# Fitting a minibinder to the strands of an Hsp20 protein

A lone phenylalanine sits among the aliphatic and polar side chains of this binding site, which is built mostly from strands. The target is an Hsp20/alpha crystallin family protein from a Bryobacteraceae bacterium, and its partner is an 83-residue minibinder.

Target sequence: MARDREHLPLIYQTLGEPATELAWRPAADIYRTPDGWLLKFELAGVEPEDVSIHVQGCTLTISGVRRDRLADGELRHYSMEISYSRFHRSIQLPSPIDGGSLDVKFHNGILLVRVKNQQEGK

Starting binder: NRRRRYIERIKEILREYGNEFRPGGPIGKREQRVYINFPYILELYREGEFEKLERFLSGLSEERLERLLRLMERRARRARRRQ

Every structure here is predicted, and every effect on binding is computed rather than measured.

At the start, a short binder strand carrying Gly25 and Ile27 pairs with the target's Gly99, Gly100 and Leu102. The following loop runs along target Ile53 to Val55 and sets Ile36 in a hydrophobic patch containing that phenylalanine, Phe106. All substitutions are in the binder, and each mutant is built on, and compared with, the running best.

## Glu31Ile+Arg33Pro+Asn37Ala

This mutant is expected to be a weaker binder than the starting design. Originally, loop residues Glu31 and Arg33 hydrogen-bond to target His54, while Asn37 rests against target Glu49. The replacement side chains cannot form hydrogen bonds, but the mutant cannot be placed reliably, so its contacts are unknown.

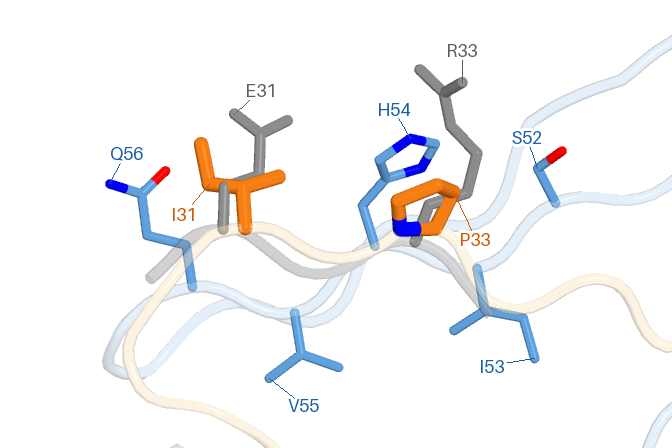
Glu31Ile and Arg33Pro near target Ser52 to Gln56, with old side chains gray, new ones orange and target residues blue. Throughout, dashed lines are the polar contacts of just the one model drawn; the discussion ignores those that don't recur across predictions.

## Asn37Ile

Asn37Ile is predicted to be beneficial and becomes the running best. Both side chains, in the binder's second helix, lie against target Glu49, although binder Leu60 now loses touch with that residue. Isoleucine may cover the nonpolar stem of the glutamate better than asparagine does.

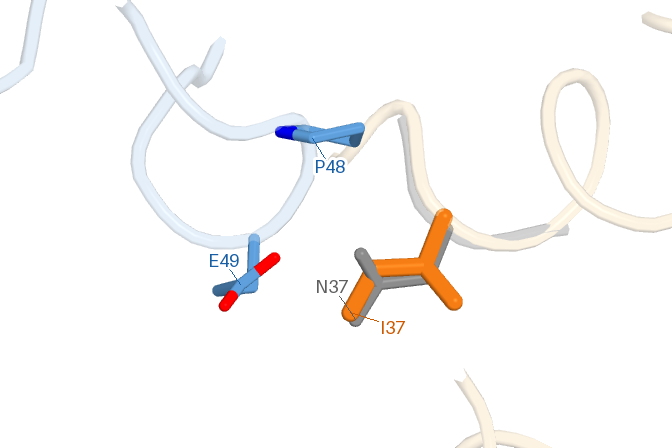
Asn37Ile beside target Pro48 and Glu49.

## Arg30Ile+Gln32Ser+Glu43Tyr

Together, these substitutions are predicted to be deleterious. Position 30 only grazes target Val55 either way. Ser32 lacks the backbone hydrogen bond that Gln32 makes to that valine, and Tyr43 gives up the glutamate's salt bridge with target Lys105 without finding a steady partner. Either loss could matter.

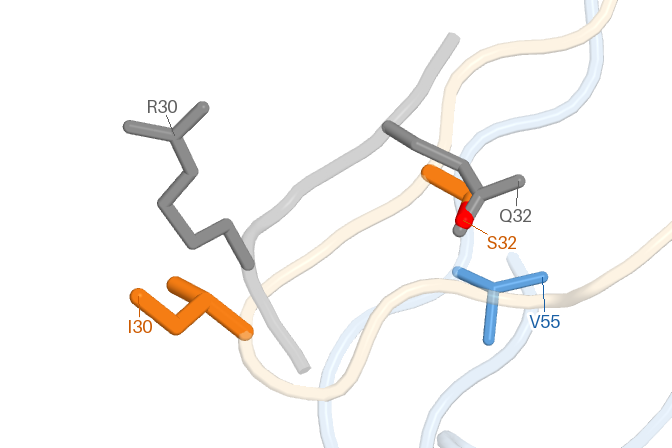
Gln32Ser and Arg30Ile with target Val55.

## Ile27Ala

The Ile27Ala mutant is predicted to bind far more weakly. From the binder's strand, isoleucine spreads over the target from Ile97 to Leu102. Alanine loses Ile97 and the backbone bond to target Gly99, and binder Gln32 releases target Val55. In this background, the larger side chain may steady both strand and loop.

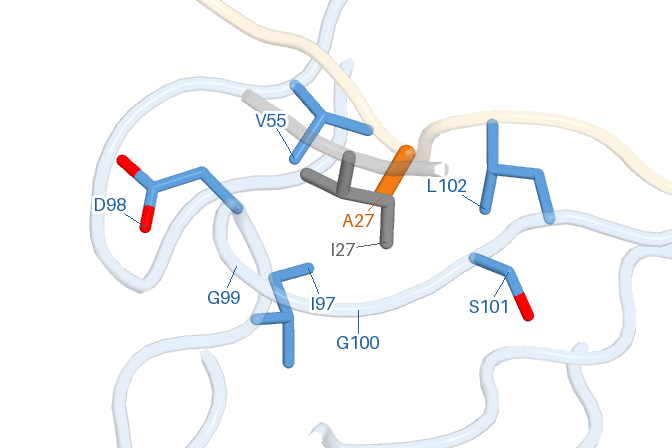
Ile27Ala against target Val55 and Ile97 to Leu102.

## Gly25Phe+Ile27Ala+Pro39Met

This combination is predicted to be severely damaging. The binder shifts: Phe25 meets target Ile53, Val55 and Leu102 but lacks glycine's backbone bond to Leu102, and Ala27 has no lasting contact. Met39, like proline, touches target Val104. The new hydrophobic contacts apparently cannot make up for lost strand pairing.

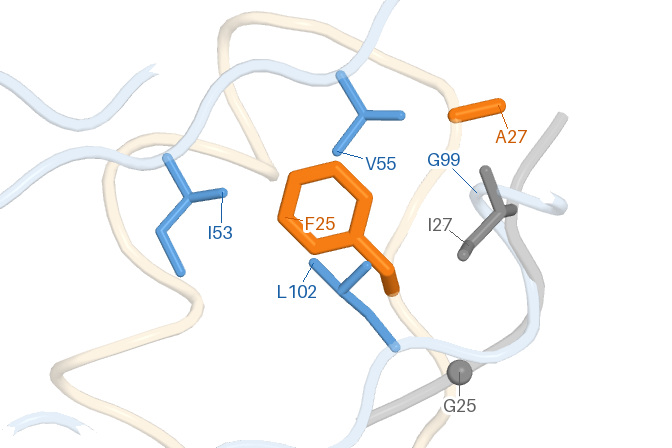
Ile27Ala and Gly25Phe near target Ile53, Val55, Gly99 and Leu102, with the old binder laid onto the new pose.

## Gly24Ser+Gly25Phe+Arg30His

With these changes the design is predicted to bind more tightly, and all three carry forward. Phe25 keeps the backbone bond to target Leu102 and reaches target Val104. Ser24 hydrogen-bonds to target Asp103, as glycine's backbone does, while His30 stays at the fringe of target Val55. Covering a valine while the strands stay paired is a plausible gain, though no substitution is isolated here.

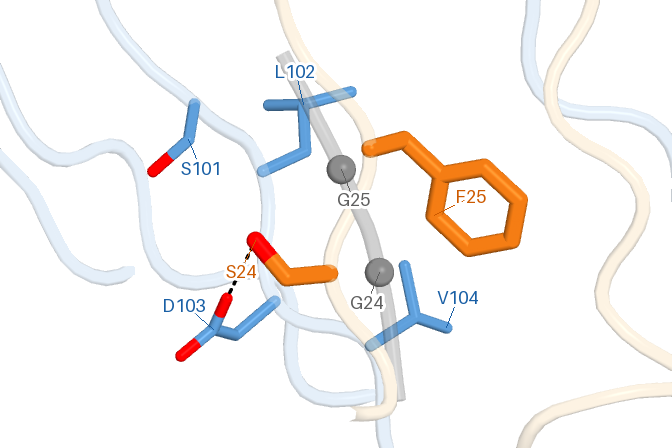
Gly25Phe and Gly24Ser along target Ser101 to Val104.

## Lys29Gln+Pro39Met+Glu43Gln

Weaker binding is predicted for this trio. Gln29 loses lysine's faint contact with target Asp98, and Met39 only skims target Val104, where proline sits snugly. Gln43 trades a hydrogen bond to target His107 for one to the Phe106 backbone. Binder Pro23 and Phe25 also let go of Val104, so uncovering that valine may be the cost.

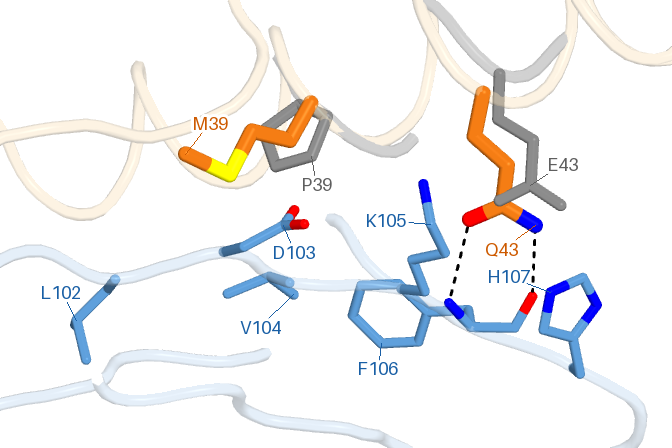
Glu43Gln and Pro39Met beside target Leu102 to His107.

## Ile27Ala+Glu31Ile+Arg33Pro

The result is expected to be a much weaker binder. Ala27 loses target Ile97 and Gly99. Position 31 moves from target His54 and Gln56 to Ile53, and Pro33 ends up at target Glu49. The loop seems to slip out of register, and binder Gln32 loses its backbone bond to target Val55.

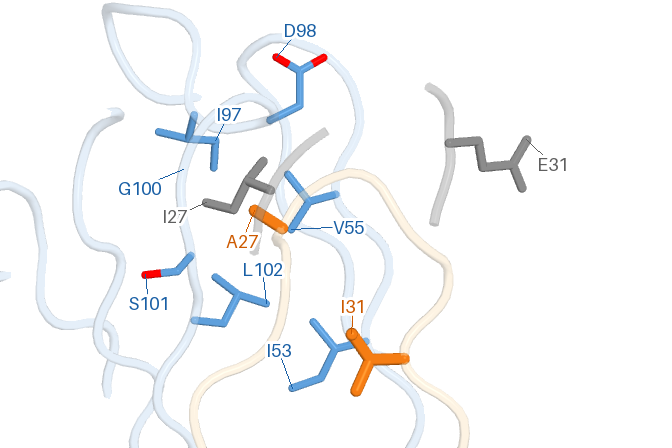
Ile27Ala and Glu31Ile with target residues including Ile53, Val55, Ile97 and Leu102.

## Ser24Tyr+Glu31Asn+Val34Ile

This set of loop substitutions is predicted to be deleterious. Tyr24 leans on target Asp103 without serine's hydrogen bond, and the shorter Asn31 keeps target Gln56 but loses the bond to His54. Ile34 preserves backbone pairing with target Ile53 while its side-chain contact moves to Leu102. The missing polar contacts may explain the decline.

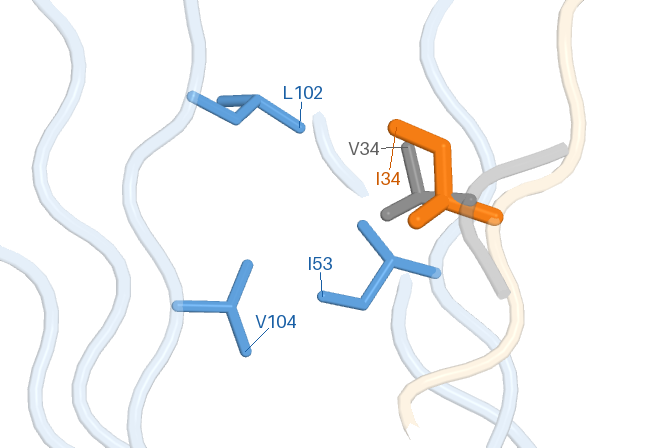
Val34Ile among target Ile53, Leu102 and Val104.

## Pro26Val+Arg33Pro+Glu43Leu

Here the mutant is predicted to bind much more weakly. Positions 26 and 33 hardly reach the target before or after. Leu43 touches target His107 but loses glutamate's hydrogen bond to it, along with the Lys105 contact. Proline's constrained backbone may also distort the loop, where Glu31 and Gln32 lose target Gln56 and Val55, respectively.

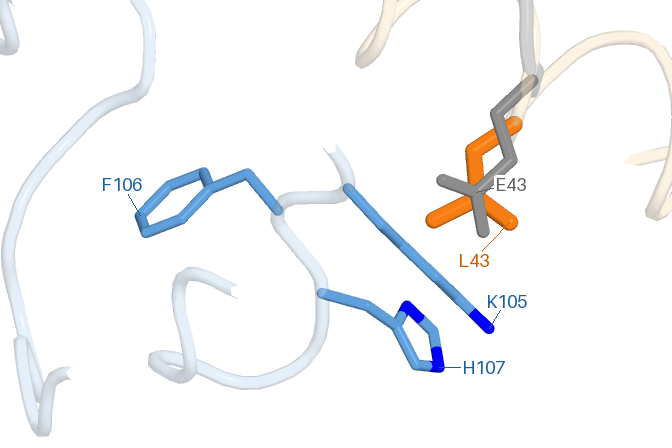
Glu43Leu facing target Lys105, Phe106 and His107.

## Ile27Ala, with Phe25 present

On the current running best, Ile27Ala is predicted to be damaging, though less so than when first tried alone. Target Ile97 and the Gly99 backbone bond are lost again, and binder Glu31 and Val34 ease away from target Gln56 and Ile53. Trimming this side chain alone again appears to loosen the neighboring loop.

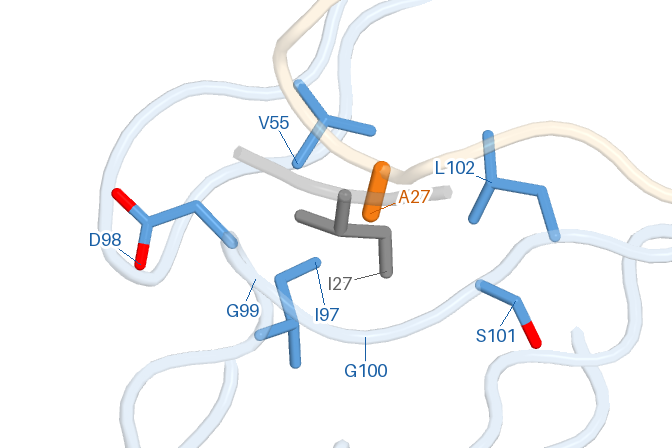
Ile27Ala near target Val55 and Ile97 to Leu102.

## Phe25Ile+Glu31Gln+Pro39Ile

A far weaker binder is expected from this combination. Ile25 stays paired with target Leu102 but misses Val104, which the phenyl ring reaches. Gln31 loses glutamate's hold on target His54 and Gln56. Although Ile39 keeps proline's contact with Val104, binder Pro23 and Ile36 lose theirs, again suggesting that this valine needs covering.

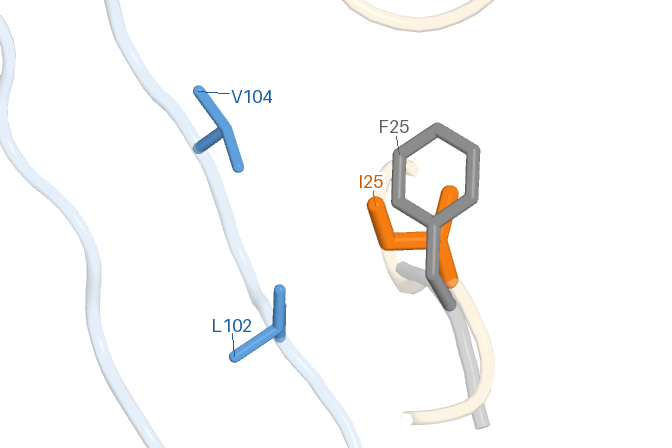
Phe25Ile beside target Leu102 and Val104.

## Pro23Ser+Ile27Ala+Glu43Gln

This combination is predicted to be advantageous and becomes the running best. Ser23 gives up proline's backbone bond to target Val104 and takes over from binder Ser24 in hydrogen-bonding to target Asp103. Ala27 exchanges target Ile97 and Asp98 for Val55, this time staying paired with Gly99 as well as Gly100. Gln43, whose amide can both donate and accept hydrogen bonds, keeps target Lys105 and His107 and adds the Phe106 backbone. Binder Phe25 also settles against target Leu102.

Since Ile27Ala alone is predicted to weaken this same background, the gain seems to depend on its companions, whose separate contributions are unknown.

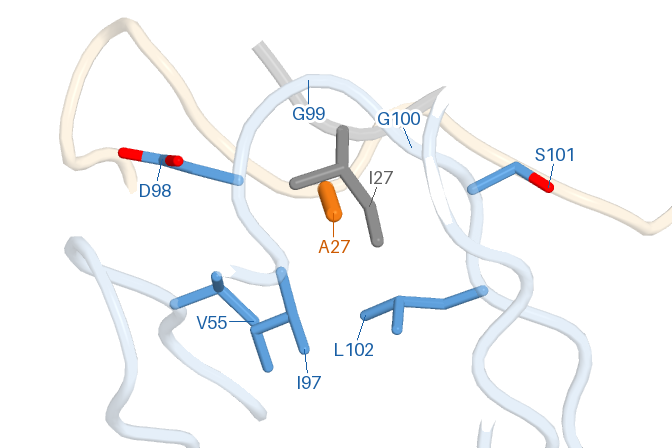
Ile27Ala with target Val55 and Ile97 to Leu102.

## Phe25Tyr+Tyr35Ala+Ile37Val

The mutant is predicted to bind more weakly. Tyr25 retains backbone pairing but loses the ring's contacts with target Leu102 and Val104, perhaps because its hydroxyl suits that nonpolar surface poorly. Ala35 only brushes target Ser52, on which tyrosine rests. Val37 still meets target Glu49, but binder Arg64 loses its salt bridge to target Asp50.

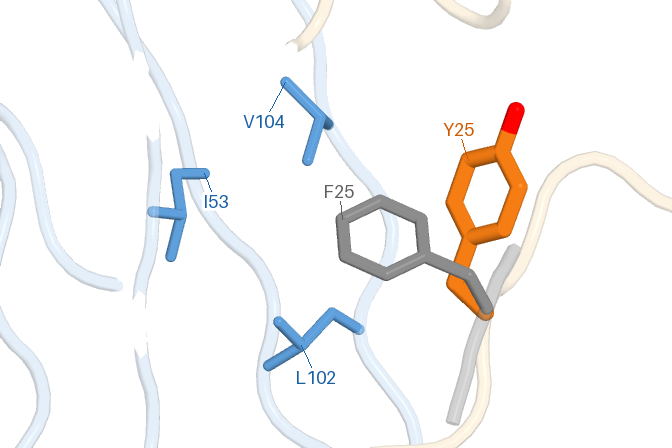
Phe25Tyr near target Ile53, Leu102 and Val104.

## Gln32Ser

By itself, Gln32Ser is predicted to be strongly deleterious. Local contacts do not explain this, since both side chains sit at the margin near target Ile53. Farther away, binder Phe25 lifts off target Leu102 and Val104, and Ala27 loses its bond to target Gly99. Glutamine may help maintain a loop shape that seats the strand.

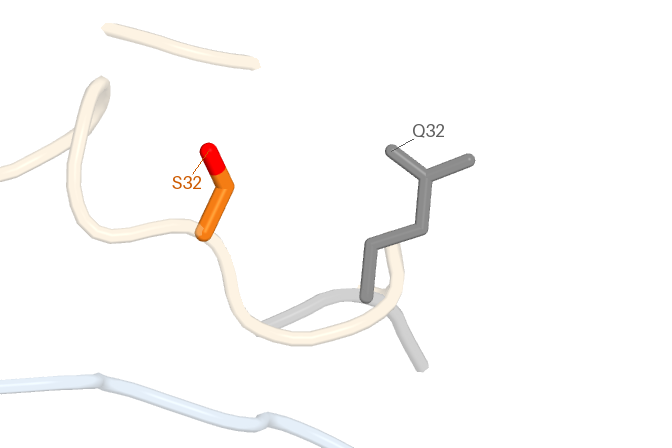
Gln32Ser, with the old binder laid onto the new pose and no target residue close enough to draw.

## Gln32Thr

The Gln32Thr mutant is expected to be a weaker binder. Like glutamine, threonine only skirts target Ile53 and His54, and binder Gln43 even gains contact with target His107. The contacts leave this outcome unexplained.

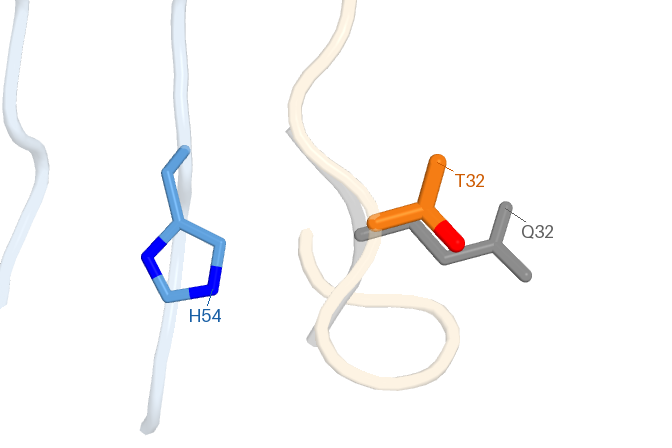
Gln32Thr beside target His54.

## Lys29Tyr+Gln32Leu+Gln43Tyr

These substitutions are predicted to be highly damaging. Positions 29 and 32 have little or no target contact either way. Tyr43 lies against target His107 but forfeits glutamine's hydrogen bonds and its Lys105 contact. Binder Phe25 and Ala27 suffer the same losses as with Gln32Ser, so the changes at both 32 and 43 may contribute.

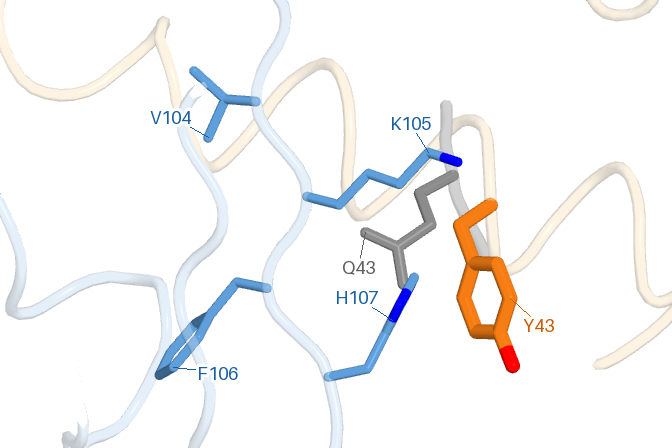
Gln43Tyr along target Val104 to His107.

## Phe25Val

With Phe25Val, the design is predicted to bind more weakly. The backbone bond to target Leu102 survives, but side-chain contact with Leu102 and Val104 disappears. Valine is probably too short to span them, and this lone substitution gives the clearest evidence for the ring's value.

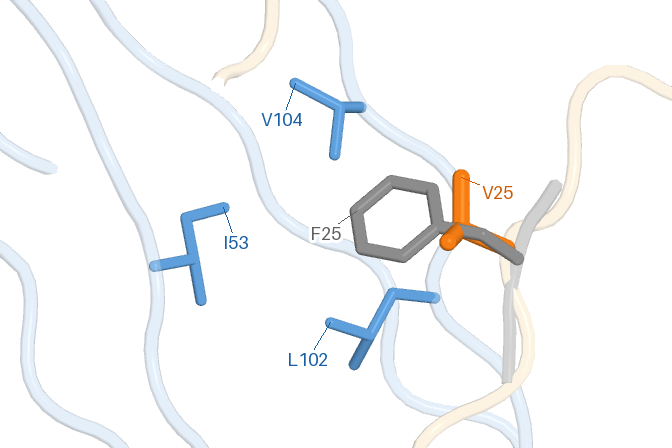
Phe25Val among target Ile53, Leu102 and Val104.

## Ala27Trp

Ala27Trp is predicted to be deleterious. Tryptophan preserves strand pairing, reaches target His54 and hydrogen-bonds to the Val55 backbone, but gives up alanine's close fit against target Gly100 and Ser101. The bulky ring may suit this spot less well, though the contacts alone do not settle why.

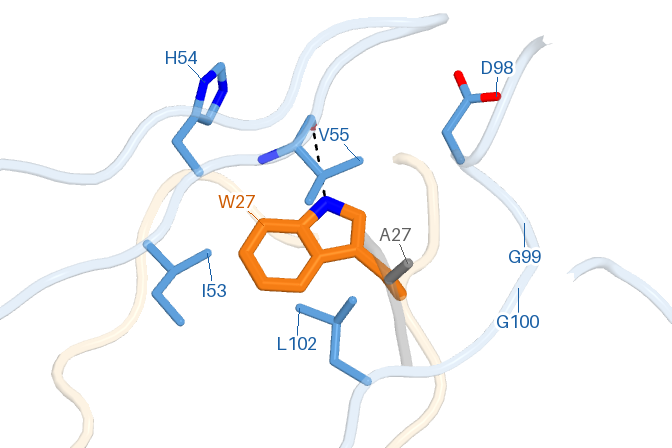
Ala27Trp with target Ile53 to Val55, Asp98 to Gly100 and Leu102.

## The final design

The overall best carries Pro23Ser+Gly24Ser+Gly25Phe+Ile27Ala+Arg30His+Asn37Ile+Glu43Gln. It is expected to be a much stronger binder than the start, and its interface is modelled with confidence.

Final sequence: NRRRRYIERIKEILREYGNEFRSSFPAGKHEQRVYIIFPYILQLYREGEFEKLERFLSGLSEERLERLLRLMERRARRARRRQ

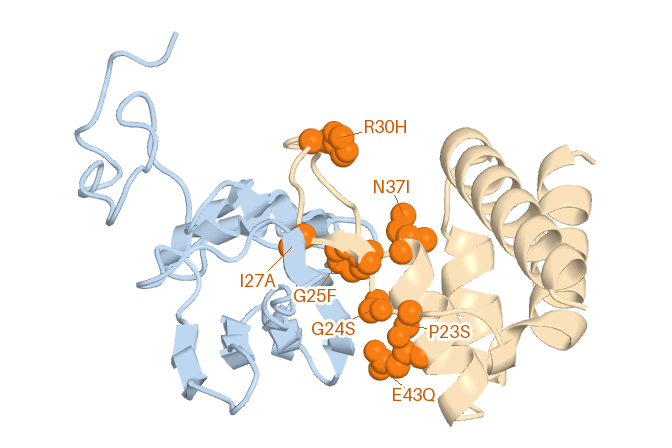
The whole final complex, with the target pale blue, the binder pale orange and side chains that differ from the start as orange spheres.

## What this target wants

The predictions favor backbone pairing along both stretches of the site: binder residues 25 and 27 with target Leu102, Gly99 and Gly100, and binder Val34 and Ile36 with target Ile53 and Val51. Hydrophobic side chains fill in between. Binder Phe25 covers target Leu102 and Val104, Pro39 also meets Val104, and the never-varied Ile36 occupies the patch around target Phe106.

At the edges, they favor binder Ile37 against target Glu49, plus polar partners: Ser23 for target Asp103, Glu31 for His54 and Gln56, Gln43 for Lys105 to His107, and Arg64 for Asp50. Among these, only Ile37 is tested alone.

The predictions disfavor valine or other tested replacements for Phe25, tryptophan at 27, and replacing Gln32, however little it touches. Proline at 33 and leucine or tyrosine at 43 appear only in combinations predicted to bind more weakly. Position 27 depends on context: alanine is favored only alongside Ser23 and Gln43, where the strand stays fully paired with the target.